# Binder design review: a Chitinophagaceae peptidylprolyl isomerase

The target was a peptidylprolyl isomerase from Chitinophagaceae, possibly a single domain of it.

Target sequence: MLVANNTIVSLRYVMKNDAGEIMEDNTNTAPYNYLHGSGNLMPALEDAMTGLSKGEAKTFSIADKLLNGIFHFDVIIDDVRPASAKEIASGFPAKKITTDDCGTDCCC

Starting minibinder: SEIDEFRELLQEVESDEELERVAERFFRFLVRVVARAEAGDREGRRELLRAIAAFFLQPRLRELVLRFAEEERRAAAQ

The two are predicted to dock like this:
Amino acid sequence: MLVANNTIVSLRYVMKNDAGEIMEDNTNTAPYNYLHGSGNLMPALEDAMTGLSKGEAKTFSIADKLLNGIFHFDVIIDDVRPASAKEIASGFPAKKITTDDCGTDCCC
Amino acid sequence: SEIDEFRELLQEVESDEELERVAERFFRFLVRVVARAEAGDREGRRELLRAIAAFFLQPRLRELVLRFAEEERRAAAQ
Repeated sequence: MLVANNTIVSLRYVMKNDAGEIMEDNTNTAPYNYLHGSGNLMPALEDAMTGLSKGEAKTFSIADKLLNGIFHFDVIIDDVRPASAKEIASGFPAKKITTDDCGTDCCC
Repeated sequence: SEIDEFRELLQEVESDEELERVAERFFRFLVRVVARAEAGDREGRRELLRAIAAFFLQPRLRELVLRFAEEERRAAAQ
């Protein structure tokens, strides 16, 4: 499945400034999840990742006038799945919370 | 760390209303971490870079933070 509108993308990345300082690295933590095409991720990032599939990596740079700089990204697509109708309507990835999922097994 | 807590909060947001509440708390955190970084606090600078990364990635968060900063500036200018 390819990164495209109405997919939930799990992203791992390293972001650096033009001095080479690491601004963020989530490769050893939980991946960043977003709904592609919702406006919840910077459009330049979405465009750069469009068409990638699970396990693919890409390196690119984005210039930003507000921050007055160029930012370098090394991204890896950790997972891509179709978004549900609920997720498309809300614009946010849904979480699975199963606090009561172990009905009869919760007797312990 | 406090920035890790905000990253988790932002991942758990499921509505624009919830995002706005988290964004206000994030803005207040930014103000503190900028002050620490300007004072030469090494950990404060590292948290600032990570906060900028979060700010950069999320245009709705970025818009909300800029709105809170404008409101703070107007209040101070009266």

All structures and outcomes here come from comparing computed models, and none was measured.

## Round 1: S15Y/F56Y

The starting design served as the first reference. Its loop residue Ser15 grazed target Phe92, while Phe56, on helix 3, sat among the target's Met15, Met42, Ile62, Asp64, Leu67, Phe71 and Phe73.

Predicted binding was reduced. Tyr15 found no steady partner, and Tyr56 lost target Ile62 and Phe73. A hydroxyl may fit poorly in this largely hydrophobic pocket, although either change could have been responsible.

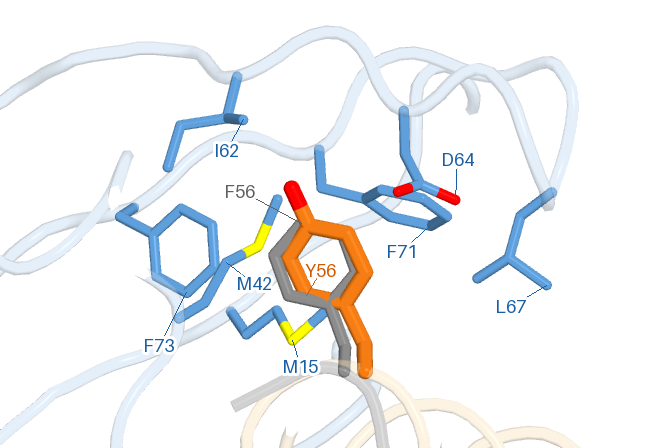
F56Y among target Met15, Met42, Ile62, Leu67, Phe71 and Phe73, with the old side chain gray, the new one orange and target residues blue. Dashes in these pictures mark polar contacts in a single prediction; the text goes by what most predictions agree on, which may be fewer bonds.

## Round 2: E12D/P59S

Binder Glu12, on helix 1, lay against target Lys95. Pro59, on helix 4, rested on the target's Asn40, Leu41 and Met42.

Computed binding was essentially unchanged, so the reference stayed. Asp12 kept both the negative charge and the lysine contact. Ser59 traded packing for hydrogen bonds to the backbone of target Gly39 and Asn40, perhaps an even exchange.

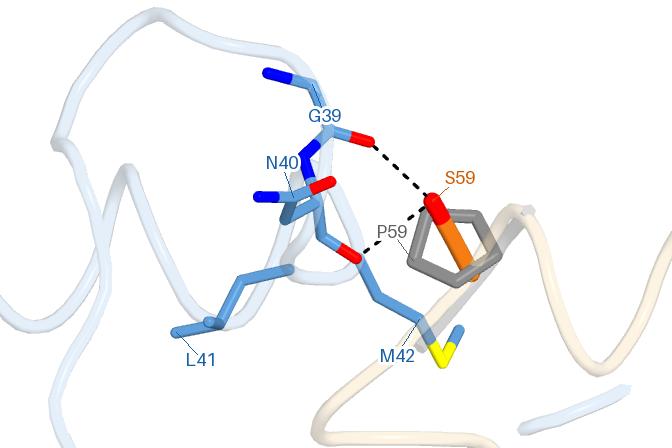
P59S beside target Gly39, Asn40, Leu41 and Met42.

## Round 3: F56M/P59V

These changes replaced the binder's Phe56, in the hydrophobic pocket, and Pro59, against the target's Asn40–Met42 loop.

The modelled interaction held about level, and neither change was kept. Met56 retained most of the pocket contacts, though not target Ile62 or Phe73, suggesting that a flexible hydrophobe can substitute for the ring. Val59 touched target Met42 and formed a backbone hydrogen bond with Asn40.

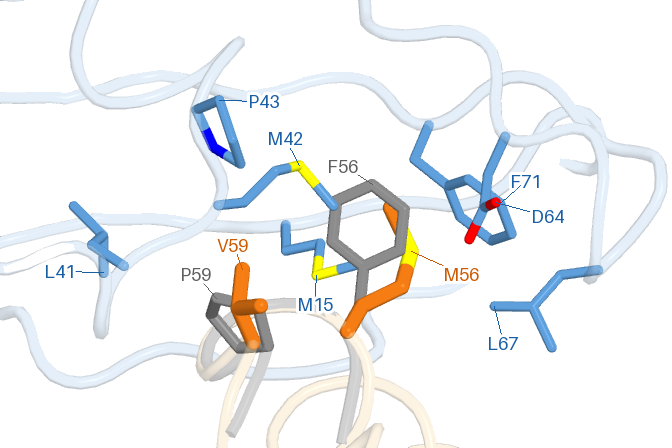
F56M/P59V with target Met15, Leu41, Met42, Leu67 and Phe71.

## Round 4: E14Q/Q58N

Both positions lay in binder loops. Glu14 packed against target Lys95 and hydrogen-bonded to its backbone, while Gln58 leaned on target Tyr32.

Predicted binding improved, and this design became the reference. Gln14 stayed against Lys95 but bonded to the backbone of target Pro93, whereas Asn58 only brushed target Tyr32 and Asn40. Unlike a carboxylate, an amide can donate a hydrogen bond to a backbone carbonyl, which may have helped, but neither change was tested alone.

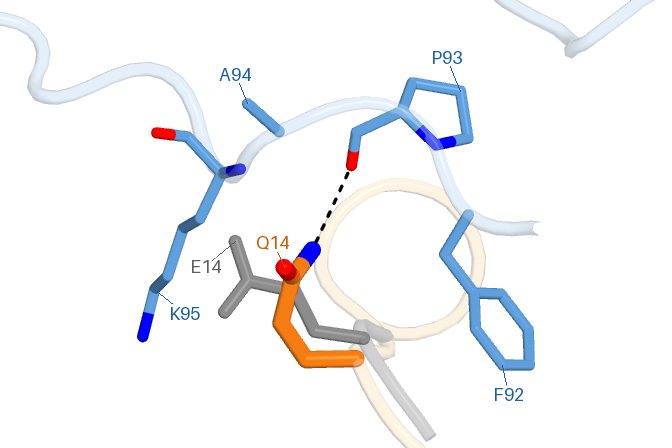
E14Q near target Phe92, Pro93, Ala94 and Lys95.

## Round 5: Q14D/R50M

In the reference, Gln14 bonded to target Pro93 and touched Lys95. Arg50, on helix 3, formed a salt bridge with target Glu24.

Computed binding went down. Asp14 merely skimmed target Phe92, and its binder neighbours Glu12 and Val13 lost their contacts. Met50 had no charge to offer Glu24. Losing either polar anchor could explain the decline.

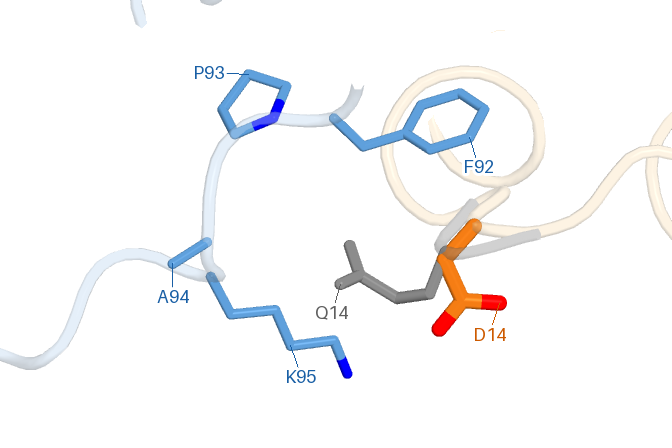
Q14D alongside the target's Phe92–Lys95 stretch.

## Round 6: R50S/R62N

Binder Arg50 paired with target Glu24, and Arg62, on helix 4, paired with target Asp64 while lying against target Leu66.

The modelled interaction got weaker. Ser50 found the backbone of target Met23, but Asn62 hardly reached the target's Leu66. Short, neutral side chains apparently could not make up for the lost salt bridges.

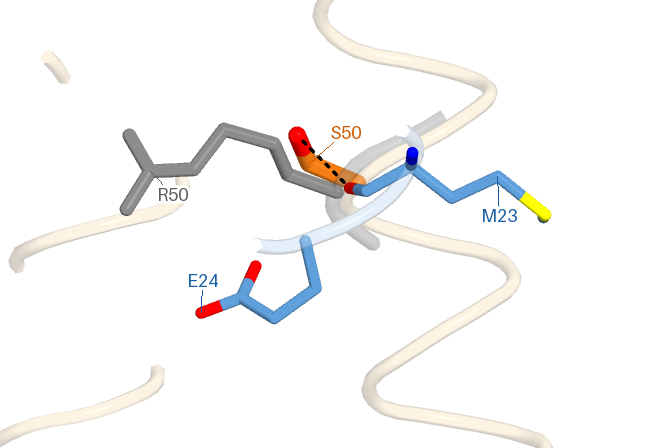
R50S next to target Met23 and Glu24.

## Round 7: L49N/R62L

Leu49, on binder helix 3, covered target Glu21 and Met23. Binder Arg62 contacted target Asp64 and Leu66.

By the model, this variant was less likely to bind. Asn49 stayed against Met23 and hydrogen-bonded to Glu21. Leu62 preserved the packing on the target's Leu66 but not the salt bridge, hinting that hydrophobic contact alone is insufficient there.

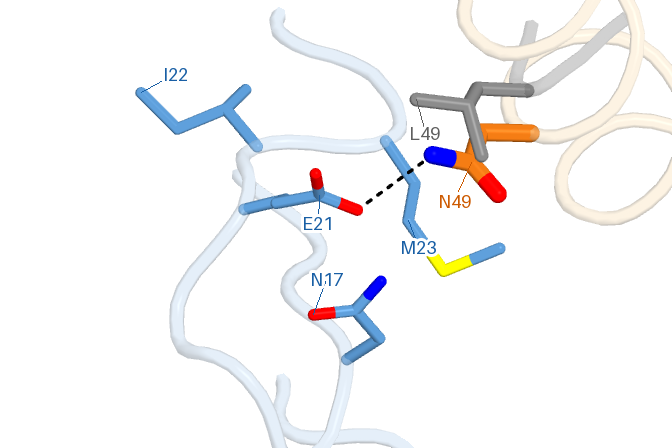
L49N with target Asn17, Glu21, Ile22 and Met23.

## Round 8: E12K/F56S

Binder Glu12 lay against target Lys95, and Phe56 occupied the pocket lined by target Met15, Met42 and Phe71.

Predicted binding was much weaker. Lys12 made no lasting contact, and Ser56 only grazed the pocket's edge. Binder Arg45 also lost its salt bridge to target Glu21. An emptied pocket and a positive charge near Lys95 were both plausible causes.

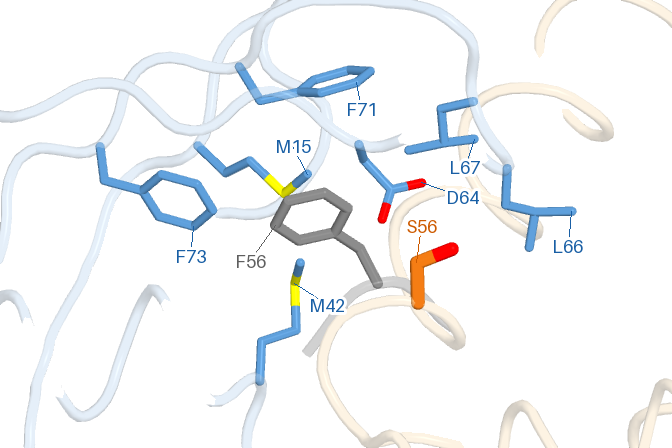
F56S among target Met15, Met42, Asp64, Leu67, Phe71 and Phe73.

## Round 9: E8R/P59A

Glu8, on binder helix 1, had no steady contact with the target. Pro59 rested on target Asn40, Leu41 and Met42.

Computed binding went up, and both changes were carried into a new reference. Arg8 also lacked a steady partner. Ala59, which has the backbone NH that proline lacks, hydrogen-bonded to target Asn40. Serine and valine had made that bond too without an overall gain, so the contacts did not explain the improvement.

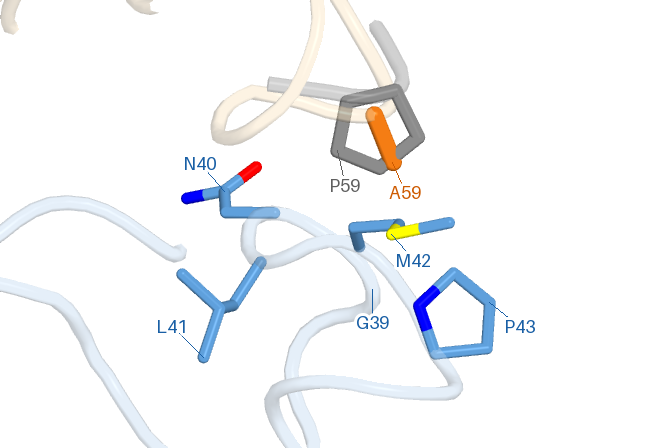
P59A beside the target's Gly39–Pro43 segment.

## Round 10: Q14Y/R45S

Binder Gln14 bonded to the backbone of target Pro93, while Arg45, on helix 3, formed a salt bridge with target Glu21.

The model rated this design far less likely to bind and could not place it reliably, so no new contacts could be read. Disturbing separate polar anchors at once may have cost too much.

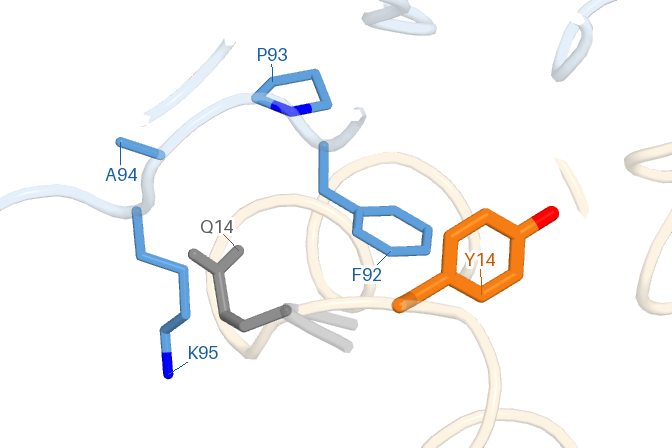
Q14Y, laid onto the earlier design's pose, near target Phe92, Pro93 and Lys95.

## Round 11: R50K/F55H

On binder helix 3, Arg50 paired with target Glu24 and Phe55 lay against target Leu66.

Predicted binding was sharply reduced. Lys50 kept the charge but not the salt bridge, and His55 made only glancing contact with the target's leucine. Binder Leu57 also lost its backbone bond to target Met42. Arginine's reach and phenylalanine's nonpolar face may both have mattered.

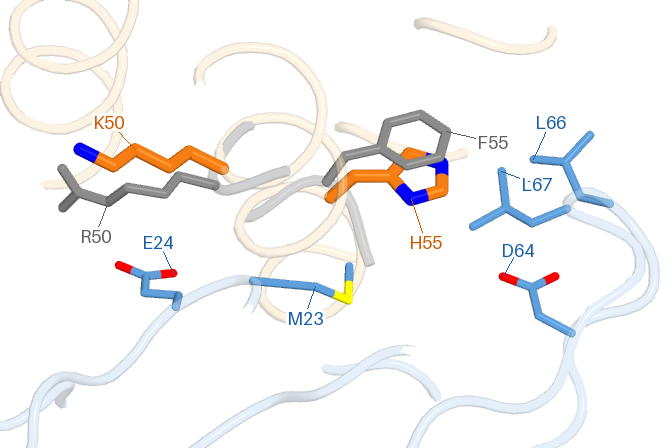
R50K/F55H with target Met23, Glu24, Asp64 and Leu66.

## Round 12: V13I/Q14K

In the loop after binder helix 1, Val13 touched target Phe92 and Gln14 bonded to target Pro93.

The modelled interaction became far weaker. Ile13 and Lys14 preserved those contacts, but binder Glu12 lost target Lys95 and binder Leu19 lost Phe92. Extra bulk or a positive charge near Lys95 may have unsettled the loop; the Pro93 bond alone was evidently not enough.

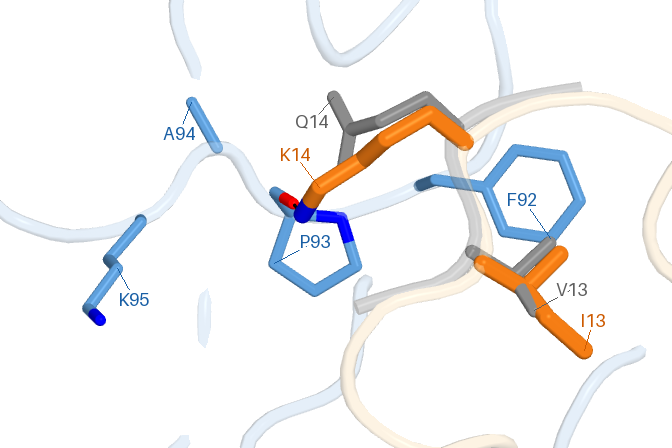
V13I/Q14K against target Phe92, Pro93, Ala94 and Lys95.

## Round 13: R7K/E12R

On binder helix 1, Arg7 both packed against target Glu24 and formed a salt bridge with it. Glu12 touched target Lys95.

Computed binding fell steeply. Lys7 retained the salt bridge but lost the packing, while Arg12 placed its positive charge close to Lys95. Repulsion was a likely contributor, consistent with the earlier Lys12 variant.

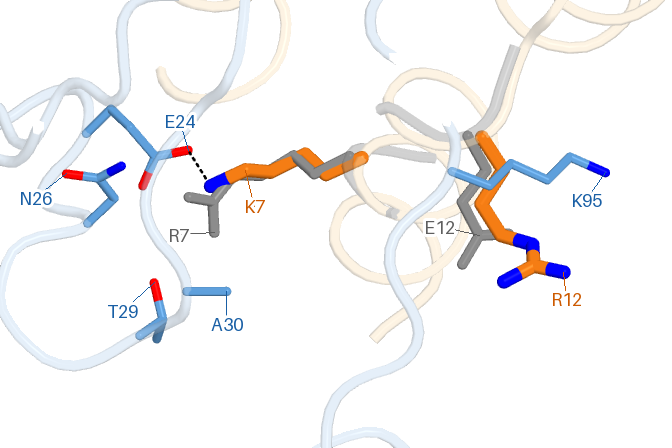
R7K/E12R with target Glu24, Asn26 and Lys95.

## Round 14: S15V/L49F

Binder Ser15 lightly touched target Phe92, and Leu49 covered target Glu21 and Met23.

Predicted binding was substantially weaker. Each new residue kept its predecessor's partners, yet binder Ala53 lost target Met23, and binder Glu12 and Leu19 lost their contacts too. A bulky ring or a branched loop residue may have shifted the fit, though the contacts left the cause unclear.

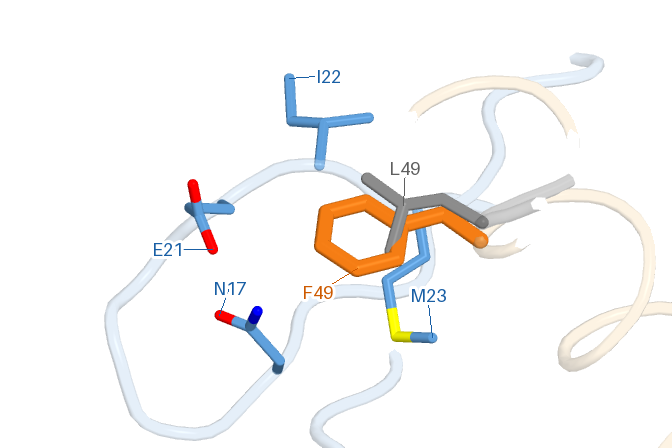
L49F near target Asn17, Glu21, Ile22 and Met23.

## Round 15: E12Y/S15W

Binder Glu12 sat against target Lys95, with Ser15 at the fringe of target Phe92.

This variant was much less likely to bind, by the model. Tyr12 packed against target Pro93 and Lys95, while Trp15 found no stable partner. Binder Val13 and Leu19 lost Phe92, and Gln14 lost its Pro93 bond. The large rings probably rearranged the loop, and the charge complementing Lys95 was gone.

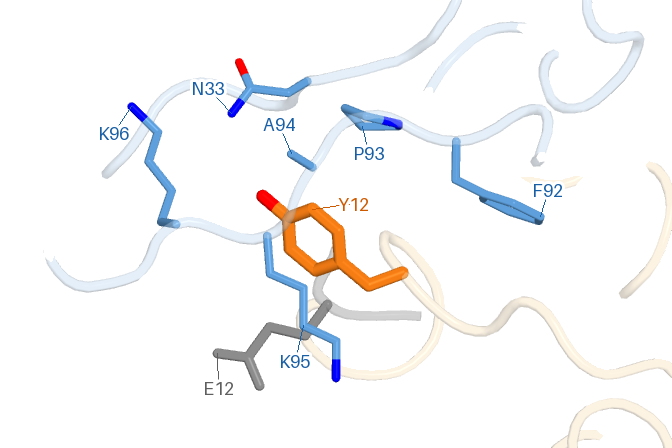
E12Y beside target Asn33, Phe92, Pro93 and Lys95.

## Round 16: E12R/F55S

The binder's Glu12 contacted target Lys95, and its Phe55 covered target Leu66.

The modelled interaction weakened greatly. Neither Arg12 nor Ser55 held a steady contact. Serine was probably too small and polar to cover the leucine, but Arg12 had already accompanied a large predicted loss, so the cost of F55S remained uncertain.

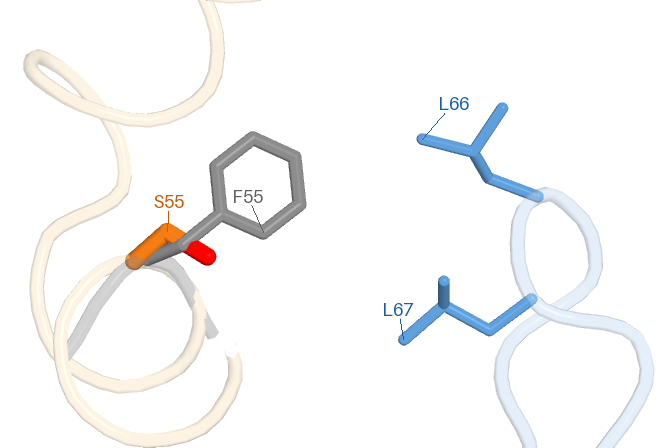
F55S next to target Leu66 and Leu67.

## Round 17: Q14M/R62Y

Binder Gln14 hydrogen-bonded to target Pro93, while Arg62 paired with target Asp64 and touched target Leu66.

Computed binding went down. Met14 had no consistent partner. Tyr62 packed against target Met42 and Leu67 and hydrogen-bonded to Asp64, but these gains apparently did not offset the lost salt bridge and Pro93 bond.

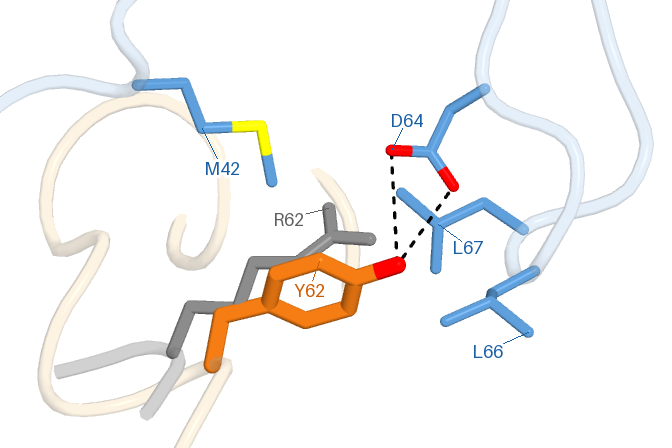
R62Y among target Met42, Asp64, Leu66 and Leu67.

## Round 18: L57A/R62E

Leu57, at the end of binder helix 3, nestled against target Tyr13, Tyr32, Leu45 and Phe73, with a backbone hydrogen bond to Met42. Binder Arg62 paired with target Asp64.

Predicted binding was drastically reduced, and the model gave no trustworthy placement. Alanine would be expected to leave a cavity and glutamate to repel Asp64, but their effects could not be separated.

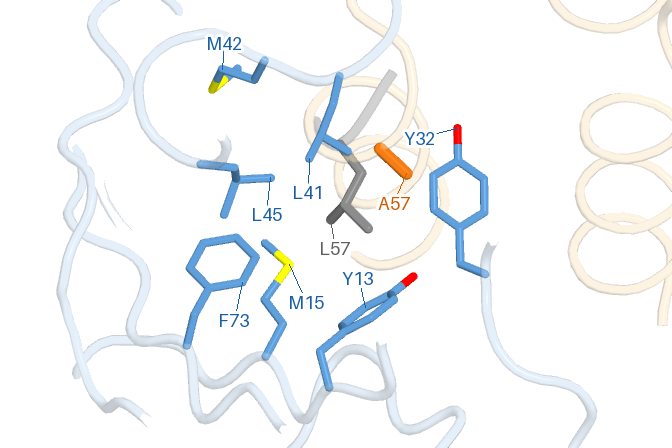
L57A with target Tyr13, Tyr32, Met42, Leu45 and Phe73.

## What the predictions favor

The best design was the reference from round 9, carrying E8R/E14Q/Q58N/P59A. Its interface was confidently modelled, and its predicted binding was far stronger than that of the starting design.

Final minibinder: SEIDEFRRLLQEVQSDEELERVAERFFRFLVRVVARAEAGDREGRRELLRAIAAFFLNARLRELVLRFAEEERRAAAQ

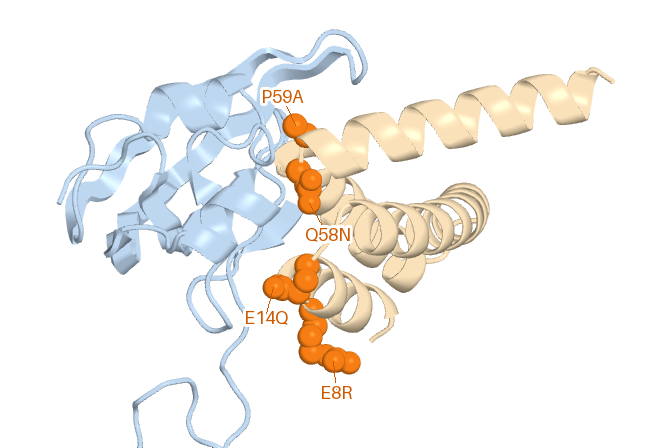
The final complex, with the target pale blue, the binder pale orange and side chains that differ from the start as orange spheres.

Because changes always came in pairs, preferences at single positions remain inferences. The predictions favored a hydrophobic center, with binder Phe56 in the pocket around target Met15, Met42 and Phe71, and binder Leu57 against target Tyr13, Tyr32, Leu45 and Phe73. Methionine appeared tolerable at 56. Alongside, binder Leu49 and Phe55 covered target Met23 and Leu66, respectively.

Around that center, the models favored binder arginines facing target acids: Arg7 and Arg50 at Glu24, Arg45 at Glu21, and Arg62 at Asp64. Near the target's Phe92–Lys95 stretch, they preferred an acid at binder position 12, valine at 13, glutamine at 14 and serine at 15. Binder Ala59 offered a backbone bond to target Asn40, while Arg8 and Asn58 are worth keeping, though without a clear contact role.

The predictions argued against shrinking binder residues 55–57 to serine or alanine, replacing the salt-bridging arginines even with lysine, placing positive charge near target Lys95, or crowding binder positions 12–15 with aromatic rings.